# An antibody Fv against an Acorus phosphotransfer protein

The target is a histidine-containing phosphotransfer protein from the plant Acorus. The binding site is mostly helical, with a loop segment, and mixes hydrophobic side chains with polar and acidic ones.

Target sequence: MHKDTLNNIFAIISTGIRKGGSYNTTGRYMDNMQRQVANVRQDLFKQGYLDDQFLQLELLQDDVTPNFVEEVVASFFRDSPRLLSTIEHALQKSPLDFDRLDRFMHQFKGSSSSIGALRLKNESSLFREYCDECNVEGCLMSFQRVKREHAILRQKLDNYFQLLHQAGPA

Starting antibody: VH: QVQLQQSGAELARPGASVKLSCKASGYNFNKGGISWVKQRTGQGLEWIGENVPKIGIAYHNEKFRGKATLTADKSSSTAYVQLSSLTSEDSAVYFCARGGGSIGLDYWGQGTLVTVSA VL: DVLMTQTPLSLPVSLGDQASISCRSSQSLLVGGGINFLEWYLQKPGQSPKLLIYKASDRFSGVPDRFSGSGSGTDFTLKISRVEAEDLGVYYCFQRLQLPKTFGGGTKLEIK

The predicted pose of the binder on its target:
């Protein structure tokens, strides 16, 4: 039964929105682990790593799909390294095929957007603008930022889900 | 016996605001979201946004940022949409619909006609 | 935004015919675990839309078994095995996986 996982996610969302409060309506103190998870989640949104698309995934999770958000995120990080490697190899060609680079990055941007990866979405868009301009230096610099943000987000979301599992039922 | 009862038709002038209501009954209001959907006469459906009473948030189609404000009152089990700075493009029927989880928009209100006329 | 393209825009039929309506999304609606967040709605003349199909293929409570949904990823189909008069109206597909949630343009099922 995965009802407890869904309730835990909603408690964490509600805690982050309330800001500053750590007591429920009965005056009972929220445990330290639940507060830590809520703070980590809030920071991911505040710092622009996640947008409302991530919240949409959380709202779609129910008893039938009890690990939905984590599974969607896991699929992204399982599949996206190959696409990044493809883009990296294409950037080693001379001359650059900007149409092909744009098509691959469009695909990566779409996948990033589907998990609410706001920083990745923004960097992917910038790369695509450089492709439209045929700007070699811009593409190379932007791609390095895409790789960096991809690695950072992976680490932050791995930490978040690990903490979420440790917090247990609310 | 889930029911969503919407407020009556509105006639407004350009530049005014209107606030439409959607009263829910027959289920726990905290157990689902309320979406708002616009339909101009003879045209298709357009999702405006959703209010999620359980967590006290609303989120919108970006197209309606600044035009539509979604609120809810848990004590009366009522969701609201306020449409501001009305123009003729806002003339439409506005539906509320319950949603949530894996099923979708399973119960709909009867719709509220908004007419914006100079 | 995810573009939802329905074909045909108008589908004239005789009562008792089979009808088939296509919906194509510009992005995949399939997520891990094999779930497609694609729904079908019917709006009869003068009425609110009503949910017919969710998860691409599951019939909502009370929907007759002559309605069936199929497809996955980006290509989806609604079939009506024997059209009845009460089935006439406009059919919409809807995706709610990606924000903003978007409807297809509609397919009007009407008598020849």
């Amino acid at each position: 039964m995965h009802k407890d996982t869904l309730n835990n996610i909603f408690a964490i969302i509600s805690t982050g929105i309330r800001k500053g409060g750590s007591y429920n309506t009965t005056g009972r103190y929220m445990d330290n682990m639940q507060r830590q998870v809520a703070n980590v989640r809030q920071d991911l949104f505040k710092q622009g790593y996640l947008d409302d698309q991530f919240l949409q995934l959380e709202l779609l999770q129910d008893d039938v799909t009890p690990n939905f958000v984590e599974e969607v995120v896991a699929s992204f990080f399982r599949d996206s390294p190959r696409l990044l490697s493809t883009i990296e190899h294409a950037l080693q060609k001379s001359p650059l095929d900007f149409d092909r680079l744009d098509r691959f990055m469009h695909q990566f941007k779409g996948s990033s957007s589907s998990i609410g990866a706001l920083r990745l979405k923004n960097e992917s868009s910038l790369f695509r603008e450089y492709c439209d301009e045929c700007n070699v230096e811009g593409c190379l610099m932007s791609f390095q930022r895409v790789k960096r943000e991809h690695a950072i987000l992976r680490q932050k979301l791995d930490n978040y889900f690990q903490l979420l599992h440790q917090a247990g039922p609310a | 016996q889930v029911q969503l009862q919407q407020s009556g038709a509105e006639l407004a002038r350009p530049g005014a605001s209107v606030k439409l209501s959607c009263k829910a009954s027959g289920y726990n209001f905290n157990k689902g979201g309320i979406s708002w959907v616009k339909q101009r006469t003879g045209q298709g459906l357009e999702w405006i946004g959703e209010n999620v009473p359980k967590i006290g948030i609303a989120y919108h189609n970006e197209k309606f940022r600044g035009k539509a404000t979604l609120t809810a009152d848990k004590s009366s089990s009522t969701a609201y949409v306020q449409l501001s700075s009305l123009t003729s493009e806002d003339s439409a029927v506005y539906f509320c619909a319950r949603g949530g989880g894996s099923i979708g928009l399973d119960y709909w209100g009867q719709g509220t006609l908004v007419t914006v006329s100079a | 935004d995810v573009l939802m393209t329905q074909t045909p825009l108008s589908l004239p039929v005789s009562l008792g015919d089979q009808a088939s309506i296509s919906c194509r999304s510009s992005q995949s609606l399939l997520v891990g675990g094999g779930i497609n967040f694609l729904e079908w709605y019917l709006q009869k003349p003068g009425q609110s839309p009503k949910l017919l199909i969710y998860k691409a293929s599951d019939r909502f409570s009370g929907v007759p078994d002559r309605f069936s949904g199929s497809g996955s990823g980006t290509d989806f189909t609604l079939k009506i095995s024997r059209v009845e008069a009460e089935d006439l109206g406009v059919y919409y597909c809807f995706q709610r996986l990606q924000l903003p949630k978007t409807f297809g343009g509609g397919t009007k099922l009407e008598i020849k």

All structures and binding effects described here come from computation, not experiment. Numbering is sequential along each chain. Antibody residues are marked VH or VL, and unmarked residues belong to the target. Each candidate is built from the working design, the best so far, and compared with it.

## The VL loops and the target's Asp62 loop

The first candidate is VL Phe37Leu/Gln98Asn. In the starting antibody, the phenylalanine lies against Leu60 and Phe68, and the glutamine against Ser114. The pair is predicted to weaken binding and is dropped. The asparagine hydrogen-bonds to Ser114, but the leucine reaches only Phe68, so the lost cover over Leu60 may outweigh the new bond.

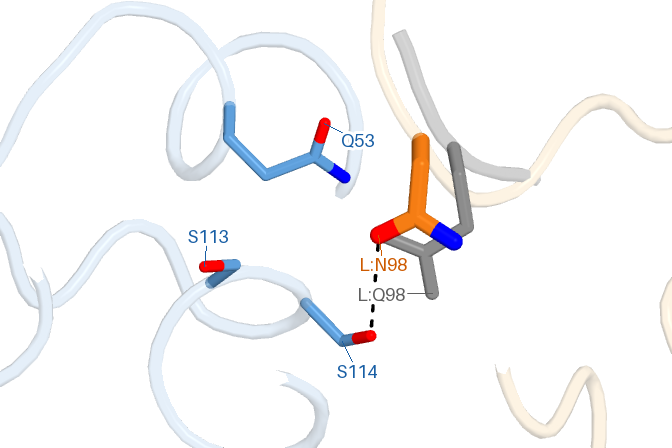
VL Gln98Asn near Gln53, Ser113 and Ser114, with the old side chain gray, the new one orange and target residues blue. Only one of the repeated predictions is pictured each time, with dashes for its possible hydrogen bonds; a bond that most other predictions lack is treated as absent in the text.

VH Pro53Ala/Ser102Leu replaces a proline with no lasting target contact and a serine that hydrogen-bonds to Asp62 through both backbone and side chain. It scores below the working design. The leucine rests on Thr65 instead, the pose shifts, and CDR-H2 loses contacts with Phe10, Leu55 and Gln56. Losing the bonds to Asp62 is a plausible cause, though removing proline could also loosen CDR-H2.

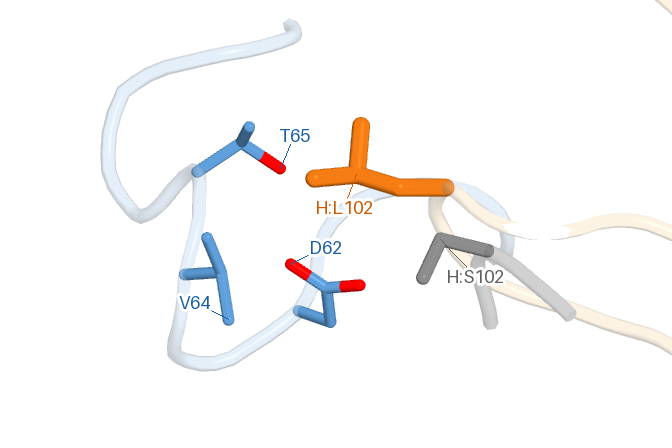
VH Ser102Leu beside Asp62, Val64 and Thr65.

## CDR-H2 and the helices

VH Ile55Phe enlarges a side chain that sits against Ile13. The change is predicted to diminish binding and is not kept. The phenylalanine leaves Ile13 for Thr15, Leu55 and Leu59, and its backbone bonds to Thr15. Other VH residues gain contacts near the target's N terminus, while VH Lys54 loses Phe10. The ring seems to rearrange this region instead of filling the space isoleucine occupied.

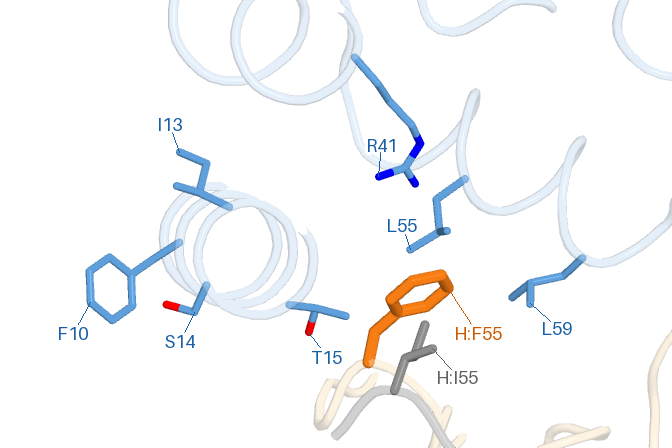
VH Ile55Phe among Phe10, Ile13, Thr15, Leu55 and Leu59.

In VH Tyr59Gln, the outgoing tyrosine hydrogen-bonds to Gln56 and touches Leu59. This candidate is predicted to strengthen binding and becomes the working design. The glutamine bonds to the backbone of Asp52, and VH Gly101 gains a backbone-to-backbone bond with Leu59. A slimmer side chain may let the loops settle differently, a benefit that could depend on the surrounding sequence.

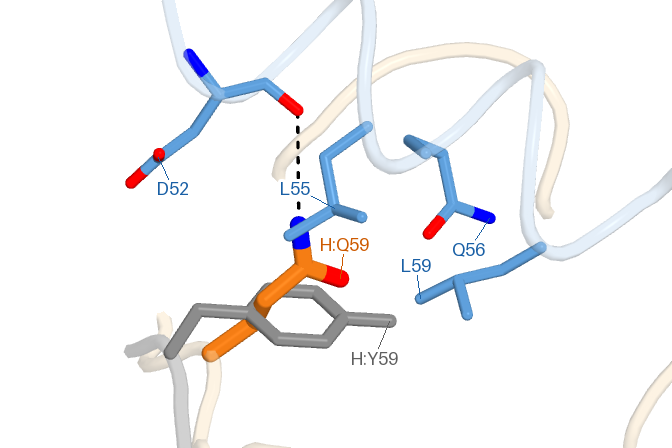
VH Tyr59Gln with Asp52, Leu55, Gln56 and Leu59.

## The surfaces around Phe68 and Ile13

Next comes VH Gly99Asp/VL Gly32Leu. The VH glycine has no stable target contact, and the VL glycine only grazes Glu71. Together the changes are predicted to boost binding, and both are carried forward. The aspartate still finds no steady partner, while the leucine lies across Phe68, Glu71 and Val72. Elsewhere, VH Lys54 gains a backbone bond to Ser14 and VH Ile55 reaches Leu55. Added hydrophobic burial by the leucine is the simplest explanation, but neither change is tested alone.

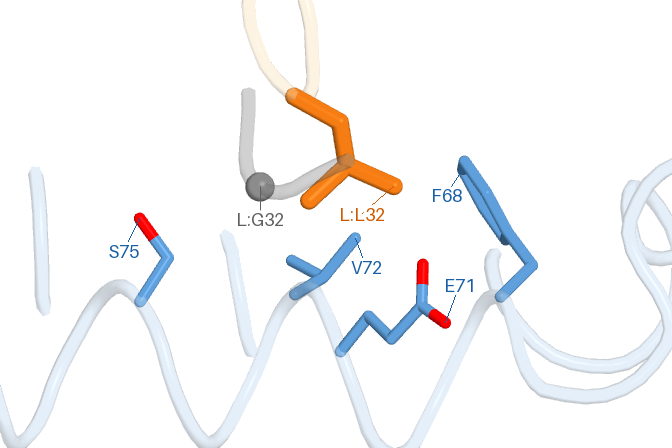
VL Gly32Leu beside Phe68, Glu71, Val72 and Ser75.

VH Ile55Ser/VL Arg96Trp replaces an isoleucine now nestled among Ile13, Ile17 and Leu55, and an arginine whose backbone bonds to Gln56. It scores far below the working design. The tryptophan keeps that bond and adds contact with Leu60, but the serine holds on to nothing, and VH Lys54 loses Phe10 and Ser14. A small polar residue probably leaves the hydrophobic patch uncovered, although the bulky tryptophan may contribute.

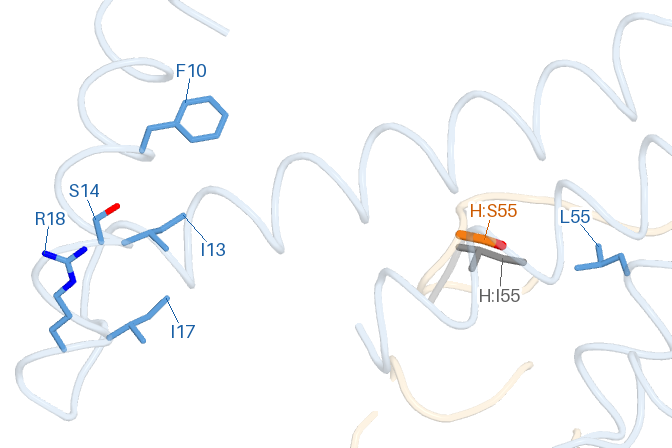
VH Ile55Ser with Phe10, Ile13, Ser14, Ile17 and Leu55.

VL Ile35Leu/Arg96Val alters an isoleucine touching Phe68 and the same arginine by Gln56. Binding is predicted to strengthen, so both changes join the working design. The leucine spans Thr65 and Phe68, and the valine preserves the backbone bond, which needs no particular side chain. VH Ser102 now leans on Leu60 while still bonding to Asp62. The gain could reflect leucine's shape, the removal of a long charged side chain, or both.

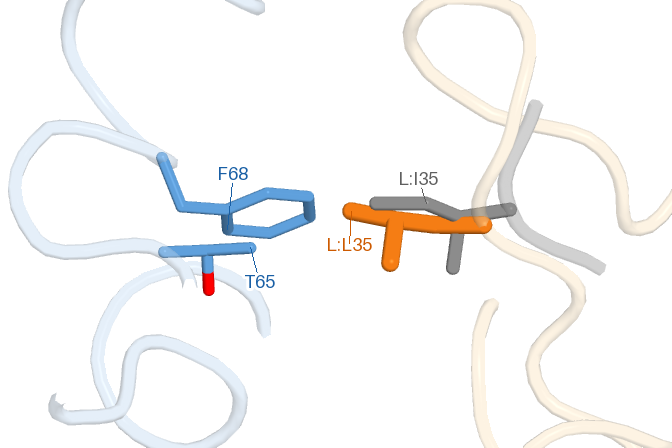
VL Ile35Leu next to Thr65 and Phe68.

In VH Lys54Arg/VL Val31Phe, the original lysine touches Phe10 and bonds through its backbone to Ser14, while the valine meets Phe68. The pair is predicted to diminish binding and is set aside. Arginine retains Phe10 but not the Ser14 bond, and phenylalanine trades Phe68 for Val72 and Ser114. Either larger residue may fit its niche less well.

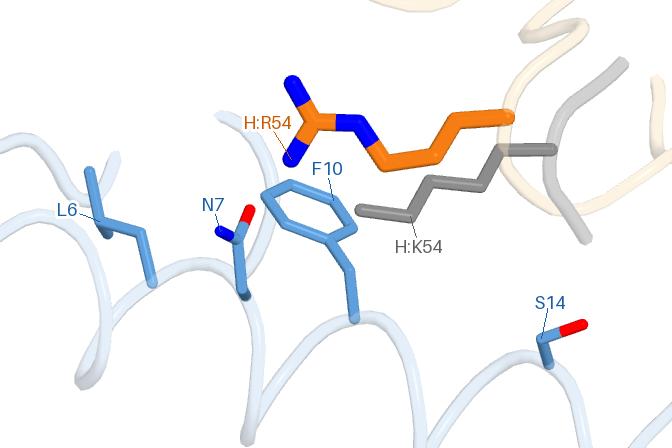
VH Lys54Arg near Leu6, Asn7, Phe10 and Ser14.

## Along the stretch from Asp52 to Phe68

VH Gly101Phe/VL Gln98Thr changes a glycine that brushes Leu59 and Leu60 and the glutamine resting on Ser114. Predicted binding is essentially unchanged, and the working design stays. The phenylalanine settles against Leu59, the threonine only skims Gln53, and VH Gln59 switches its bond from Asp52 to Gln56. Gains and losses may cancel, or neither may matter much.

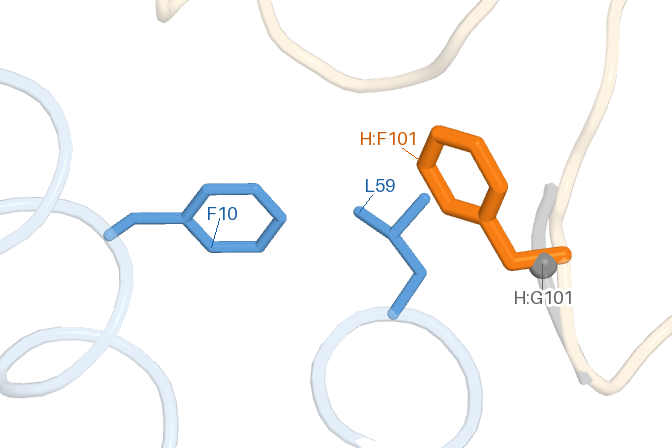
VH Gly101Phe with Phe10 and Leu59.

With VH Gln59Pro/VL Phe37Tyr, the departing glutamine bonds to the Asp52 backbone and touches Leu55, and the phenylalanine covers Leu60 and Phe68. The candidate scores about level with the working design and is not adopted. Proline keeps only Leu55, while tyrosine preserves the ring's contacts. This suggests that either ring suits VL 37 and that the Asp52 bond is dispensable.

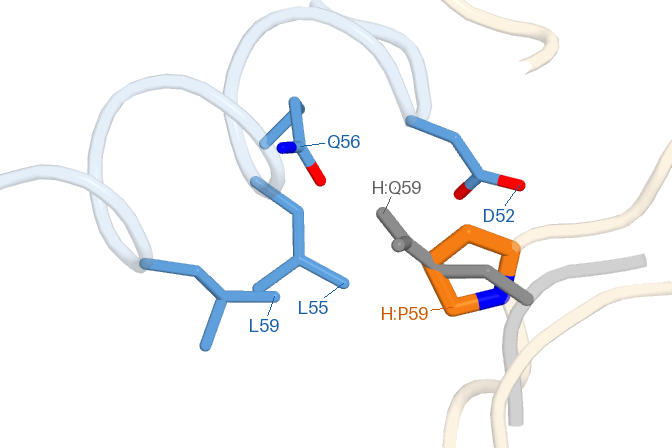
VH Gln59Pro beside Asp52, Leu55, Gln56 and Leu59.

VL Val31Leu/Leu35Ser changes residues that both touch Phe68, the latter also reaching Thr65. The combination is predicted to weaken binding. VL Leu31 still meets Phe68, but the serine hardly reaches Thr65. VL Leu32 also slips off Phe68, and CDR-H2 loses contacts with Phe10 and Ile13. Thinning the hydrophobic cluster around Phe68 is the likely cost.

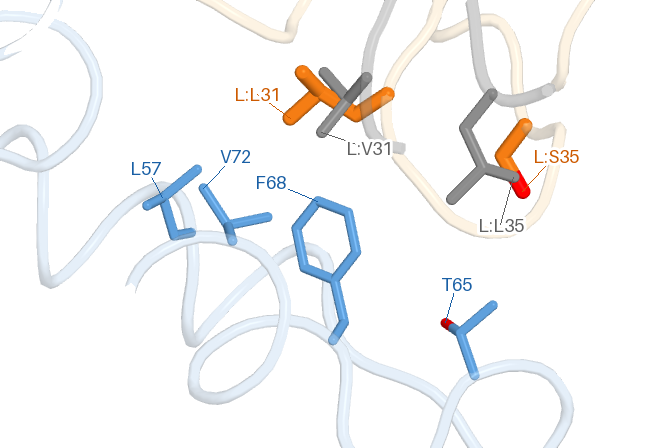
VL Val31Leu/Leu35Ser among Leu57, Thr65, Phe68 and Val72.

VH Gln59Tyr/VL Gln98Val restores tyrosine in place of the glutamine at Asp52 and Leu55, and replaces the glutamine on Ser114. Predicted binding holds about steady, and neither change is kept. The pose shifts, with tyrosine against Asp52 and valine just brushing Gln53. The contacts do not explain why tyrosine is tolerated here when replacing it helped earlier.

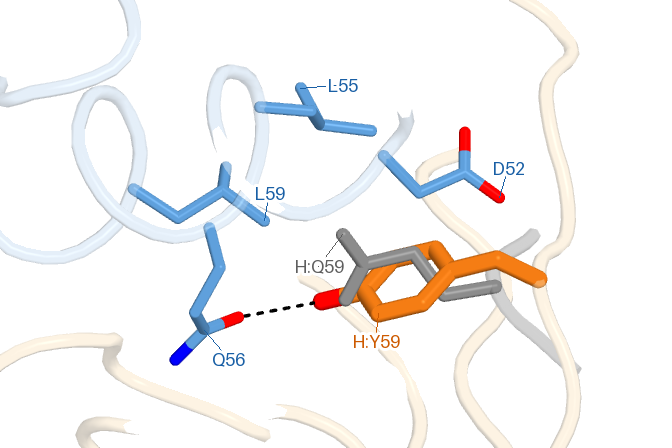
VH Gln59Tyr near Asp52, Leu55, Gln56 and Leu59.

## The CDR3 loops

VL Lys101His alters a lysine with only glancing contact to Gln56. It scores far below the working design. The histidine grazes Arg145, the pose shifts, and CDR-H2 loses contacts with Phe10, Ile13 and Asp52. The lysine's own contact cannot account for so large an effect, but it may help hold the loops or domains in position.

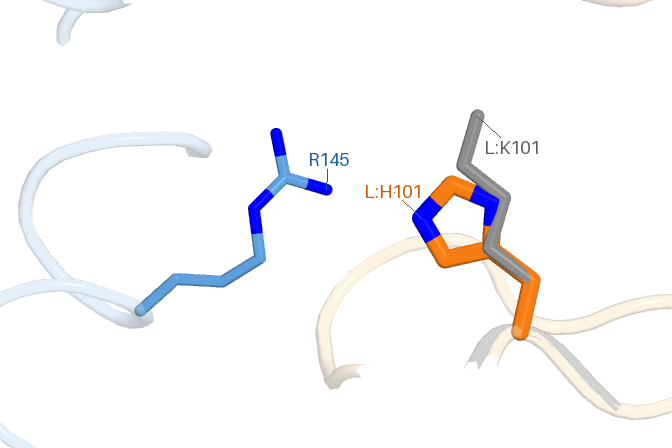
VL Lys101His near Arg145, with the old binder laid onto the new pose.

VH Ser102Lys replaces the serine that touches Leu60 and hydrogen-bonds to Asp62. This change is predicted to diminish binding. The lysine keeps Leu60, forms a salt bridge with Asp62 and bonds to Thr65, while VH Gln59 loses its Asp52 bond. Desolvating and ordering a long side chain may cost more than the salt bridge returns. Together with the earlier leucine, this hints that the position prefers a small residue.

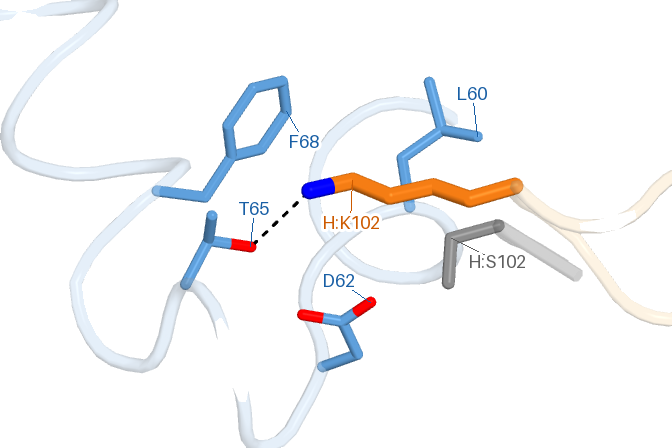
VH Ser102Lys with Leu60, Asp62, Thr65 and Phe68.

## The whole interface

The best design carries VH Tyr59Gln/Gly99Asp and VL Gly32Leu/Ile35Leu/Arg96Val. It scores far above the starting antibody, and its interface is predicted with confidence.

Final sequence: VH: QVQLQQSGAELARPGASVKLSCKASGYNFNKGGISWVKQRTGQGLEWIGENVPKIGIAQHNEKFRGKATLTADKSSSTAYVQLSSLTSEDSAVYFCARDGGSIGLDYWGQGTLVTVSA VL: DVLMTQTPLSLPVSLGDQASISCRSSQSLLVLGGLNFLEWYLQKPGQSPKLLIYKASDRFSGVPDRFSGSGSGTDFTLKISRVEAEDLGVYYCFQVLQLPKTFGGGTKLEIK

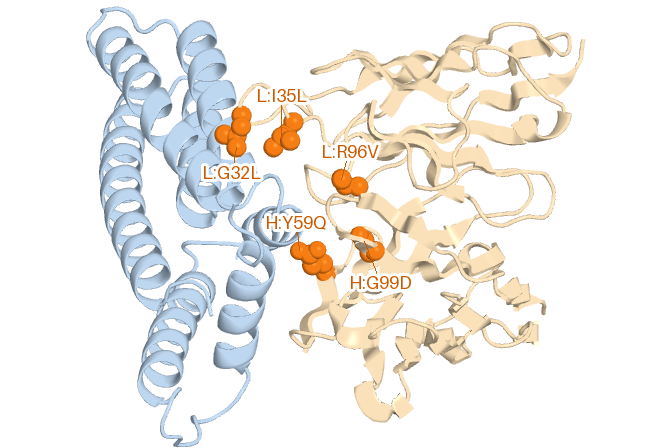
The final complex, with the target pale blue, the binder pale orange and side chains that differ from the start as orange spheres.

The predictions favor hydrophobic cover on two parts of this target. Around Phe68, that means aliphatic side chains at VL 31, 32 and 35, with an aromatic ring at VL 37 extending to Leu60. At Ile13 and Leu55, it means isoleucine at VH 55, beside VH Lys54 on Phe10.

The favored polar contacts come from a small hydrogen-bonding residue at VH 102 and a salt bridge from VL Lys55, both to Asp62, and from the backbone of VL 96, 97 and 99 to Gln53 and Gln56. VH 59 appears more tolerant, whereas VL Lys101 is best retained despite its faint contact. The predictions argue against small polar residues on the hydrophobic patches, and against extra bulk at VH 55, VH 102 and probably VL 31, even when it brings new contacts.